The starting design was a 66-residue helical minibinder set against a YbjN domain-containing protein from Bacteroidota.

Target: MMKLMLYFRSVCLLFLLSAGTLYAQETQEIQPEIPSKADERISKQLDSLEYKYTVNDKGDFKLICRLGDDRTQVVFINSSTQNFQDIEIREIFSPAALLKASDFSVPFLKKLLEENYNKKIGAWQMISGNESSLITYTVKADANCQPSELNKIIWLVAQTAEELEKEISAEDNY

Starting design: MRSSVLRRYFSEEEAERLLAEARSTAEELRSRGMDRAERTRMLFIMRAMQDYGMSFEEAEEAYREL

Folding the sequences together gives this model.
Amino acid sequence: MMKLMLYFRSVCLLFLLSAGTLYAQETQEIQPEIPSKADERISKQLDSLEYKYTVNDKGDFKLICRLGDDRTQVVFINSSTQNFQDIEIREIFSPAALLKASDFSVPFLKKLLEENYNKKIGAWQMISGNESSLITYTVKADANCQPSELNKIIWLVAQTAEELEKEISAEDNY
Amino acid sequence: MRSSVLRRYFSEEEAERLLAEARSTAEELRSRGMDRAERTRMLFIMRAMQDYGMSFEEAEEAYREL
């Protein structure tokens, strides 16, 4: 029995005499409370859809979508929005690949651009750095879209990004 | 000798938190090909650009220094 536990029991019986004697221990019971910058429109919609999600201190929502066959994909929804005139836009997106320059091919990039032509919403995006490029699938949606619309977008983004990740992965196995 | 450009964007504590978040997310995912280290790097870079305004190159350098 730790000294704190014995003292706590005594205080309960006698009242909060030396409350200032509460102290640190070797365990990890501290749970930090970080104020969320989360946009309540997102949390209300996700709660109504019964999604499990996390939110970081920047207001970034993260969802892990289960796609069947033990496959999962991450989807992000950021609280920040952008305006195009009076249209408020929110991005729902998933990172699909981080490719080195040696892994690029013109046929691969052409395929992604051709897929963008055929998709009804969303697009492949590429952001290049010195050593690699990030490929994401992104939908730019109405920030006030209905929960049912958001749900469809989340699944589209998750499935599309996971499909590319699966396609470019592990098949160069030997 | 660390680059002062990287300290422009976040403290060491913020950088370690971002790395931990990226690593935790990579561990939650059932991978089909990208290994956990590659996925962690991808997630770190993406978040560094989005949440801290880094360029891709700055995010790559920040990850390398951790």
């Amino acid at each position: 029995m730790m000294k704190l536990m014995l003292y706590f029991r005594s205080v309960c019986l006698l009242f909060l005499l030396s409350a200032g004697t509460l102290y640190a221990q070797e365990t990890q019971e501290i749970q930090p409370e970080i104020p969320s910058k989360a946009d309540e429109r997102i949390s209300k919609q996700l709660d109504s859809l019964e999604y499990k999600y996390t939110v970081n201190d920047k207001g970034d929502f993260k969802l892990i979508c289960r796609l069947g066959d033990d496959r999962t994909q991450v989807v992000f929804i950021n609280s920040s929005t952008q305006n195009f005139q009076d249209i408020e836009i929110r991005e729902i997106f998933s990172p699909a690949a981080l490719l080195k320059a040696s892994d690029f091919s013109v046929p691969f990039l052409k395929k992604l651009l051709e897929e963008n032509y055929n998709k009804k919403i969303g697009a492949w995006q590429m952001i290049s750095g010195n050593e690699s490029s990030l490929i994401t699938y992104t939908v730019k949606a109405d920030a006030n879209c209905q929960p049912s619309e958001l749900n469809k977008i989340i699944w589209l983004v998750a499935q599309t990004a996971e499909e590319l990740e699966k396609e470019i992965s592990a098949e160069d196995n030997y | 000798m660390r680059s002062s450009v990287l300290r422009r964007y976040f403290s060491e504590e913020e950088a370690e938190r971002l790395l931990a978040e990226a690593r935790s997310t990579a561990e939650e995912l059932r991978s089909r090909g990208m290994d956990r280290a590659e996925r962690t790097r991808m997630l770190f870079i993406m978040r560094a650009m989005q949440d801290y305004g880094m360029s891709f190159e700055e995010a790559e350098e920040a990850y390398r220094e951790l």

The binder's third helix lay across the target's strands, with Met42, Leu43 and Met46 covering a hydrophobic patch formed by target Phe76, Phe93, Pro95 and Leu134. Helix 2 and the following loop flanked it on one side, helix 4 on the other. Every structure and effect described here was computed, not measured. Each variant was made from the incumbent, the best design so far, and its changes were carried forward only where stated.

## Variant 1: E21L/E28N/E60L

Binder Glu21 grazed target Asn56, Glu28 paired with target Lys62, and Glu60 hydrogen-bonded to target Ser132. Applied to the incumbent, these changes strongly disfavored predicted binding. No reliable pose emerged, so lost polar contacts were only a possible cause.

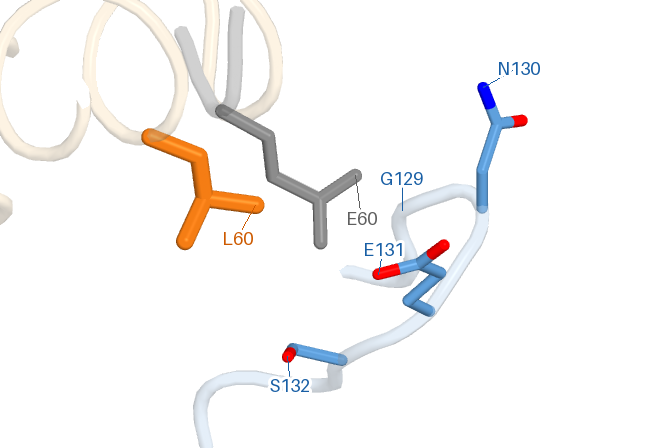
E60L, with the old side chain gray, the new one orange, and target Gly129, Asn130, Glu131 and Ser132 blue. Each close-up shows one of several predicted models, with close polar atoms joined by dashes; the text goes by what most predictions agree on, which may be fewer bonds.

## Variant 2: G33A

Gly33, in the binder's loop, brushed target Ser169. G33A rendered the binder far less potent in predicted binding, and it could no longer be placed with confidence. The loop may have needed a backbone shape that glycine adopts more easily.

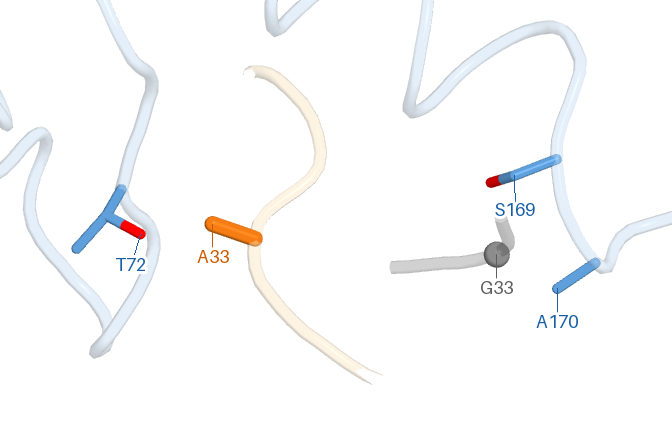
G33A laid onto the earlier pose, near target Thr72, Ser169 and Ala170.

## Variant 3: F56L

Phe56, on binder helix 4, lay against target Leu98, Ile127, Leu134 and the turn around Gly129. Predicted binding with F56L improved, making this the incumbent. Leucine retained only target Gly129 and Ser133, and binder Arg41 lost its salt bridge to target Glu131, so the contacts did not explain the gain.

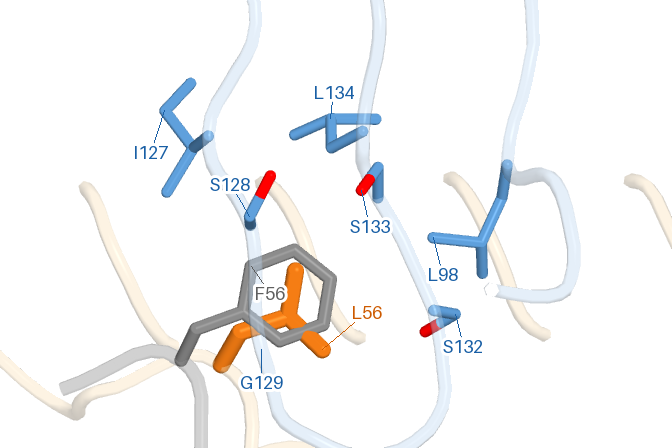
F56L beside target Leu98, Ile127, Gly129, Ser133 and Leu134.

## Variant 4: R30I

Arg30, in the binder's loop, touched target Asp70 and made a backbone hydrogen bond to target Thr72. Where R30I was made, modelled affinity was preserved. Isoleucine kept both interactions, suggesting that neither required arginine.

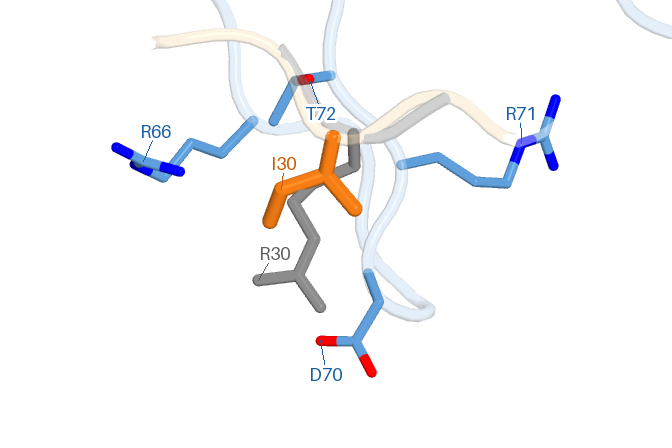
R30I near target Asp70, Arg71 and Thr72.

## Variant 5: L29I/M42F/R47Q

Binder Leu29 nestled among target Ile64, Thr72, Gln73 and Val74, Met42 covered target Pro95, and Arg47 bonded to target Asp60 and Asn78. Together, the changes disfavored computed binding. Phe42 kept methionine's partners and Gln47 found target Lys62, but Ile29 reached only target Val74. Poorer loop packing may have contributed.

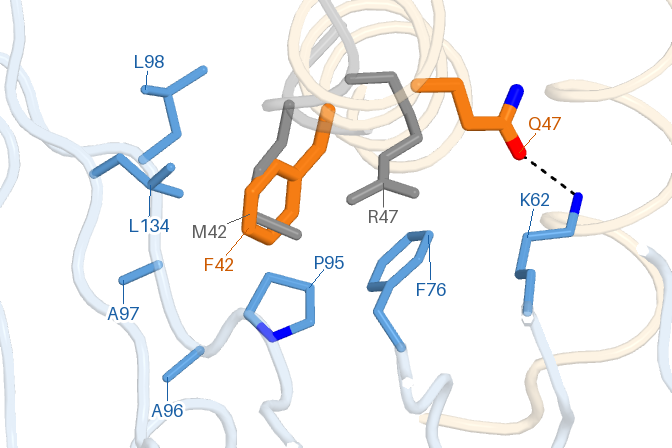
M42F/R47Q with target Lys62, Phe76, Pro95 and Leu98.

## Variant 6: E28D/Q50N/D51S

Binder Glu28 paired with target Lys62, Gln50 hydrogen-bonded to target Asn78, and Asp51 leaned on target Lys58. The changes were predicted to render the binder much less potent. No dependable pose remained; all three side chains were shorter and perhaps fell short of their partners.

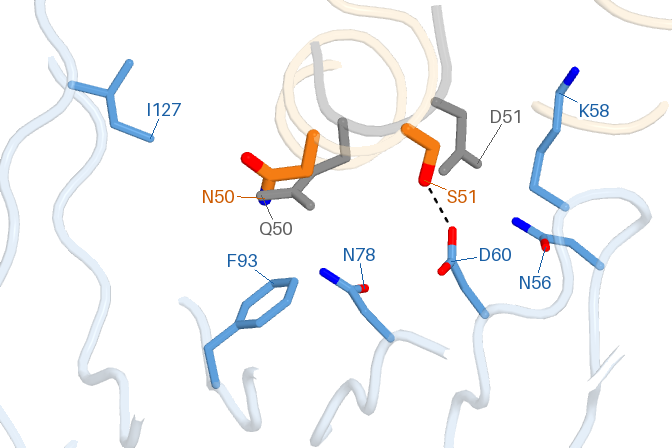
Q50N/D51S near target Lys58, Asp60, Asn78 and Phe93.

## Variant 7: L29I/R30N/L43N

Binder Leu29 and Arg30 held the target's Thr72 region, while Leu43 rested on target Phe76. Modelled binding with these changes worsened sharply. Asn30 kept the backbone bond, but Ile29 again met only target Val74, and Asn43 lost the aromatic contact. A polar amide probably suited that hydrophobic surface poorly.

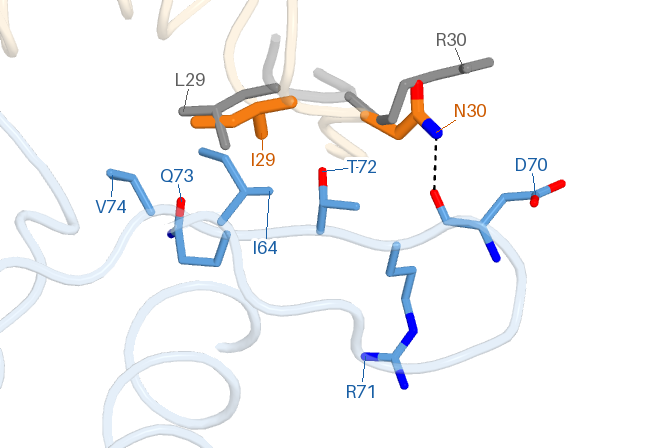
L29I/R30N with target Ile64, Asp70, Thr72 and Val74.

## Variant 8: S31N/R47L/M49I

Binder Ser31 had no lasting partner, Arg47 bonded to target Asp60 and Asn78, and Met49 touched target Ile127. With these changes, predicted affinity climbed, and all three joined F56L in the incumbent. Asn31 stayed free, Ile49 kept methionine's partner, and Leu47 settled on target Phe76. Extending helix 3's hydrophobic face may have outweighed a salt bridge, whose charges are costly to strip of water, although no change was tested alone.

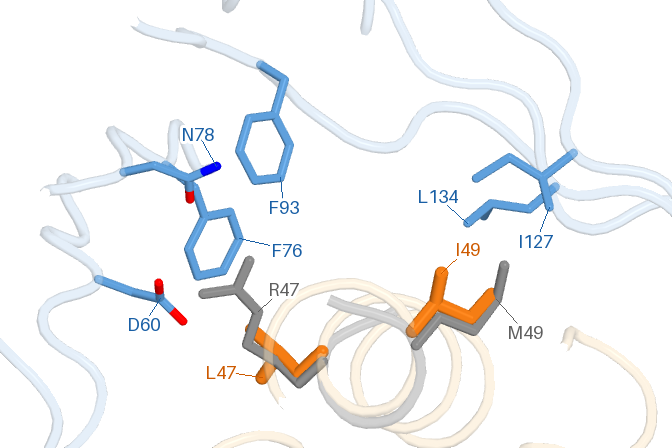
R47L/M49I with target Asp60, Phe76, Asn78 and Ile127.

## Variant 9: R30Q

Binder Arg30 now formed a salt bridge with target Asp70. Applied to the incumbent, R30Q was predicted to be binding-neutral. Glutamine kept only the backbone bond to target Thr72, implying that the charge pair added little.

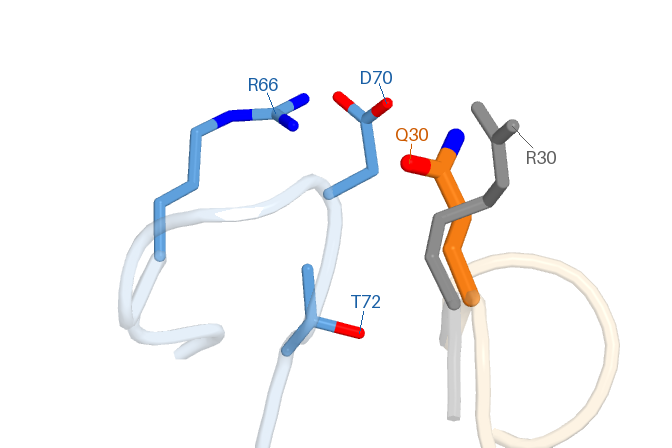
R30Q near target Arg66, Asp70 and Thr72.

## Variant 10: L29F/R39Y/L56F

Binder Leu29 sat against target Ile64 and Val74, Arg39 paired with target Glu165, and Leu56 lined the target's Gly129 turn. The changes rendered the binder far less potent in modelled binding. Phe29 shifted to target Gln73 and Glu165, and Tyr39 lost the salt bridge. Phe56 regained broad contacts, but had already fared worse than leucine, so any of the three could have contributed.

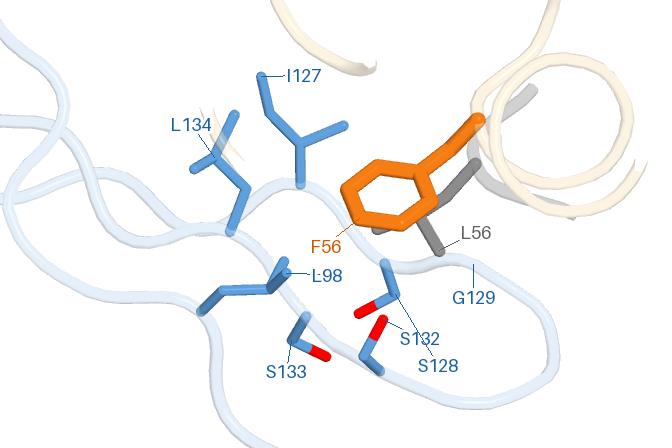
L56F beside target Leu98, Ile127, Gly129 and Leu134.

## Variant 11: R39L/R41W/M46E

On binder helix 3, Arg39 paired with target Glu165, Arg41 touched target Leu98, and Met46 filled the hydrophobic patch. Computed binding worsened greatly, and the pose changed. Leu39 lost steady contact, Trp41 met target Lys62, Val74 and Phe76, and Glu46 lay near the like-charged target Glu165. The cost of burying a carboxylate may have displaced the helix.

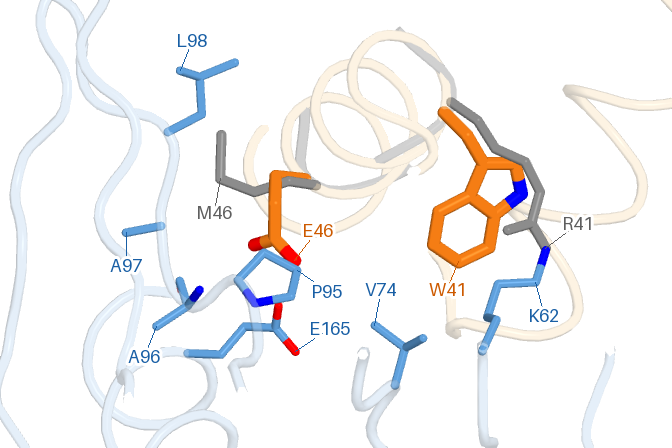
R41W/M46E, with the old binder laid onto the new pose, near target Lys62, Val74, Pro95 and Glu165.

## Variant 12: M46L

Binder Met46 contacted target Phe76, Phe93, Pro95 and Leu134. Where M46L was made, expected affinity was preserved. Leucine reached the same residues, suggesting that a hydrophobic side chain of similar size sufficed.

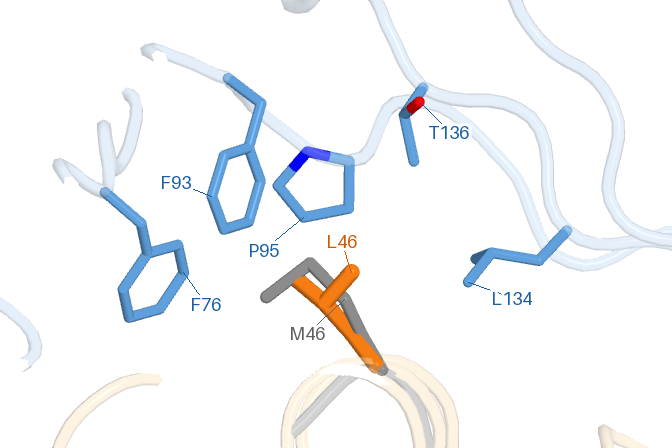
M46L among target Phe76, Phe93, Pro95 and Leu134.

## Variant 13: D51K

Binder Asp51 hydrogen-bonded to target Asn56, touched target Lys58 and sat near the like-charged target Asp60. D51K disfavored predicted binding, even though lysine formed a salt bridge with that aspartate. Losing the hydrogen bond and placing a positive charge beside target Lys58 may have cost more than the bridge returned.

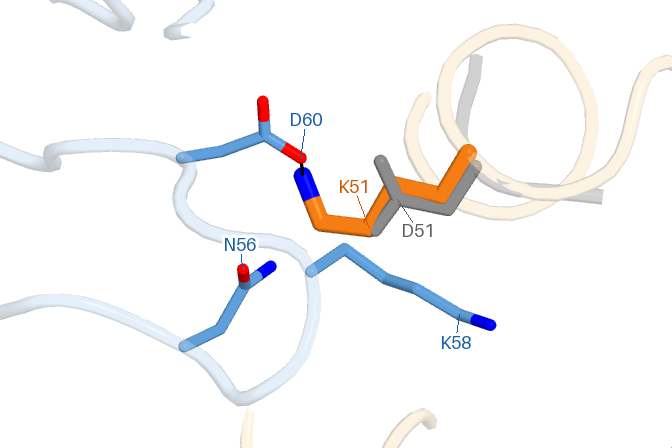
D51K with target Asn56, Lys58 and Asp60.

## Variant 14: R17V/L47P/D51L

Binder Arg17 paired with target Asp57, Leu47 covered target Phe76, and Asp51 bonded to target Asn56. The changes left the binder much less potent in computed binding. All three interactions vanished, and Leu51 lay against the charged target Asp60. Proline, lacking a backbone amide hydrogen, may also have disturbed helix 3.

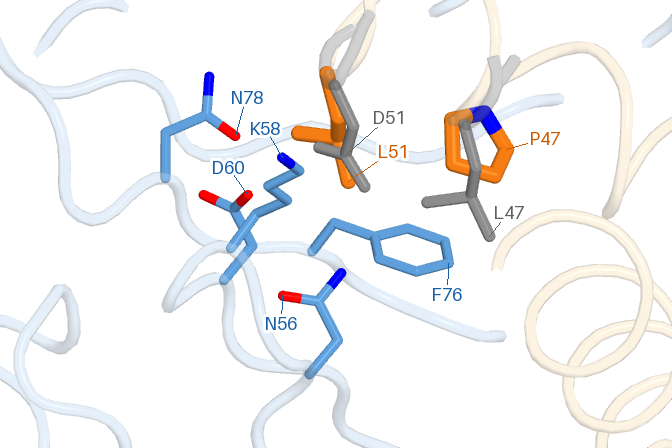
L47P/D51L near target Asn56, Lys58, Asp60 and Phe76.

## Variant 15: R30E

Binder Arg30 engaged target Asp70 and Thr72. Predicted binding with R30E held, although glutamate only skimmed both. Tolerance of a reversed charge suggested that this position contributed little, even through its backbone bond.

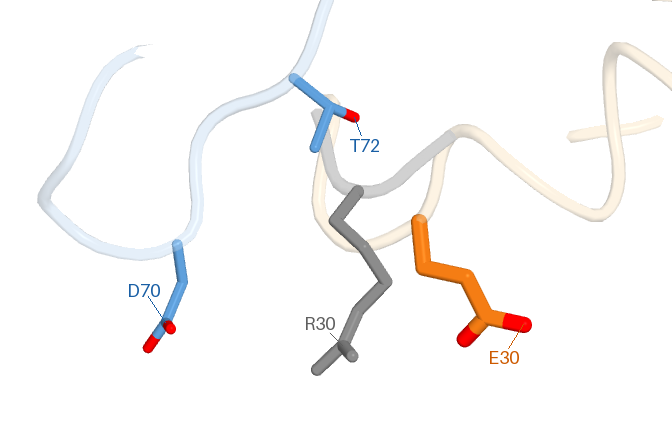
R30E beside target Asp70 and Thr72.

## Variant 16: E38R/M42K/Q50E

Binder Glu38 had no regular partner, Met42 lay on target Pro95, Ala97 and Leu98, and Gln50 touched target Phe93. Where these changes were made, modelled affinity slipped. Arg38 stayed free, Lys42 added a salt bridge to target Glu165, and Glu50 sat near target Glu91. Repulsion between the last pair, or partial burial of the lysine, could have been responsible.

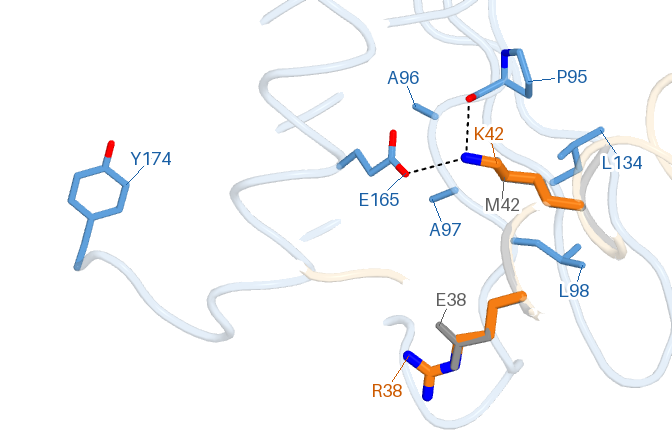
E38R/M42K near target Pro95, Ala97, Leu98 and Glu165.

## Variant 17: I45V

Ile45, on binder helix 3, made glancing contact with target Leu98. Applied to the incumbent, I45V was computed to be binding-neutral. Valine settled against that leucine while binder Leu56 lost target Leu134, perhaps an even trade.

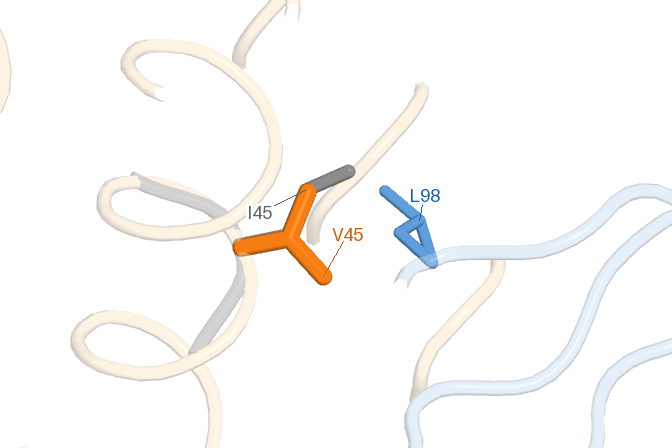
I45V beside target Leu98.

## What the target wants

The best design was variant 8, carrying S31N/R47L/M49I/F56L. Its predicted binding was far better than the starting design's, and its interface was modelled with confidence.

Final design: MRSSVLRRYFSEEEAERLLAEARSTAEELRNRGMDRAERTRMLFIMLAIQDYGMSLEEAEEAYREL

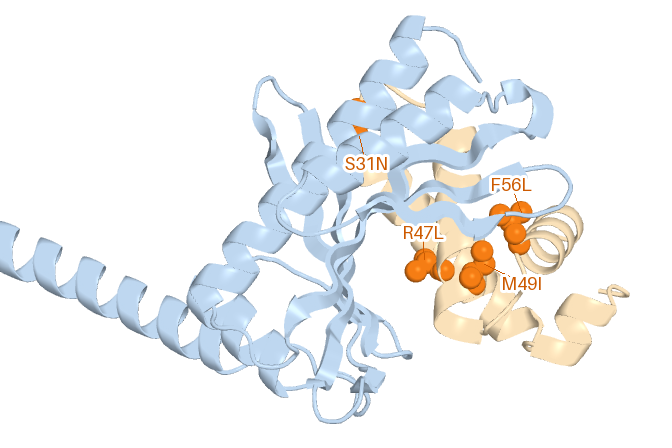
The final complex, with the target pale blue, the binder pale orange and the side chains that differ from the start as orange spheres.

The predictions favored a hydrophobic face on binder helix 3: Met42, Leu43, methionine or leucine at 46, Leu47 and Ile49, spread over target Phe76, Phe93, Pro95, Ile127 and Leu134. On the binder's flanks, they preferred leucine to phenylalanine at 56, the only gain traced to a single change, and Leu29 filled its site more fully than isoleucine or phenylalanine.

Around that core, the favored design kept Gly33 in its loop and Asp51 beside target Asn56 and Lys58. It also paired binder Arg17, Glu28 and Arg39 with target Asp57, Lys62 and Glu165, respectively, though these salt bridges were never tested singly. Binder position 30 accepted varied chemistry, and 45 accepted valine.

The predictions argued directly against alanine at 33 and lysine at 51. With less certainty, because the changes came in groups, they also argued against polar or charged residues at 42, 43 and 46, proline within helix 3, and shortened polar side chains at the rim.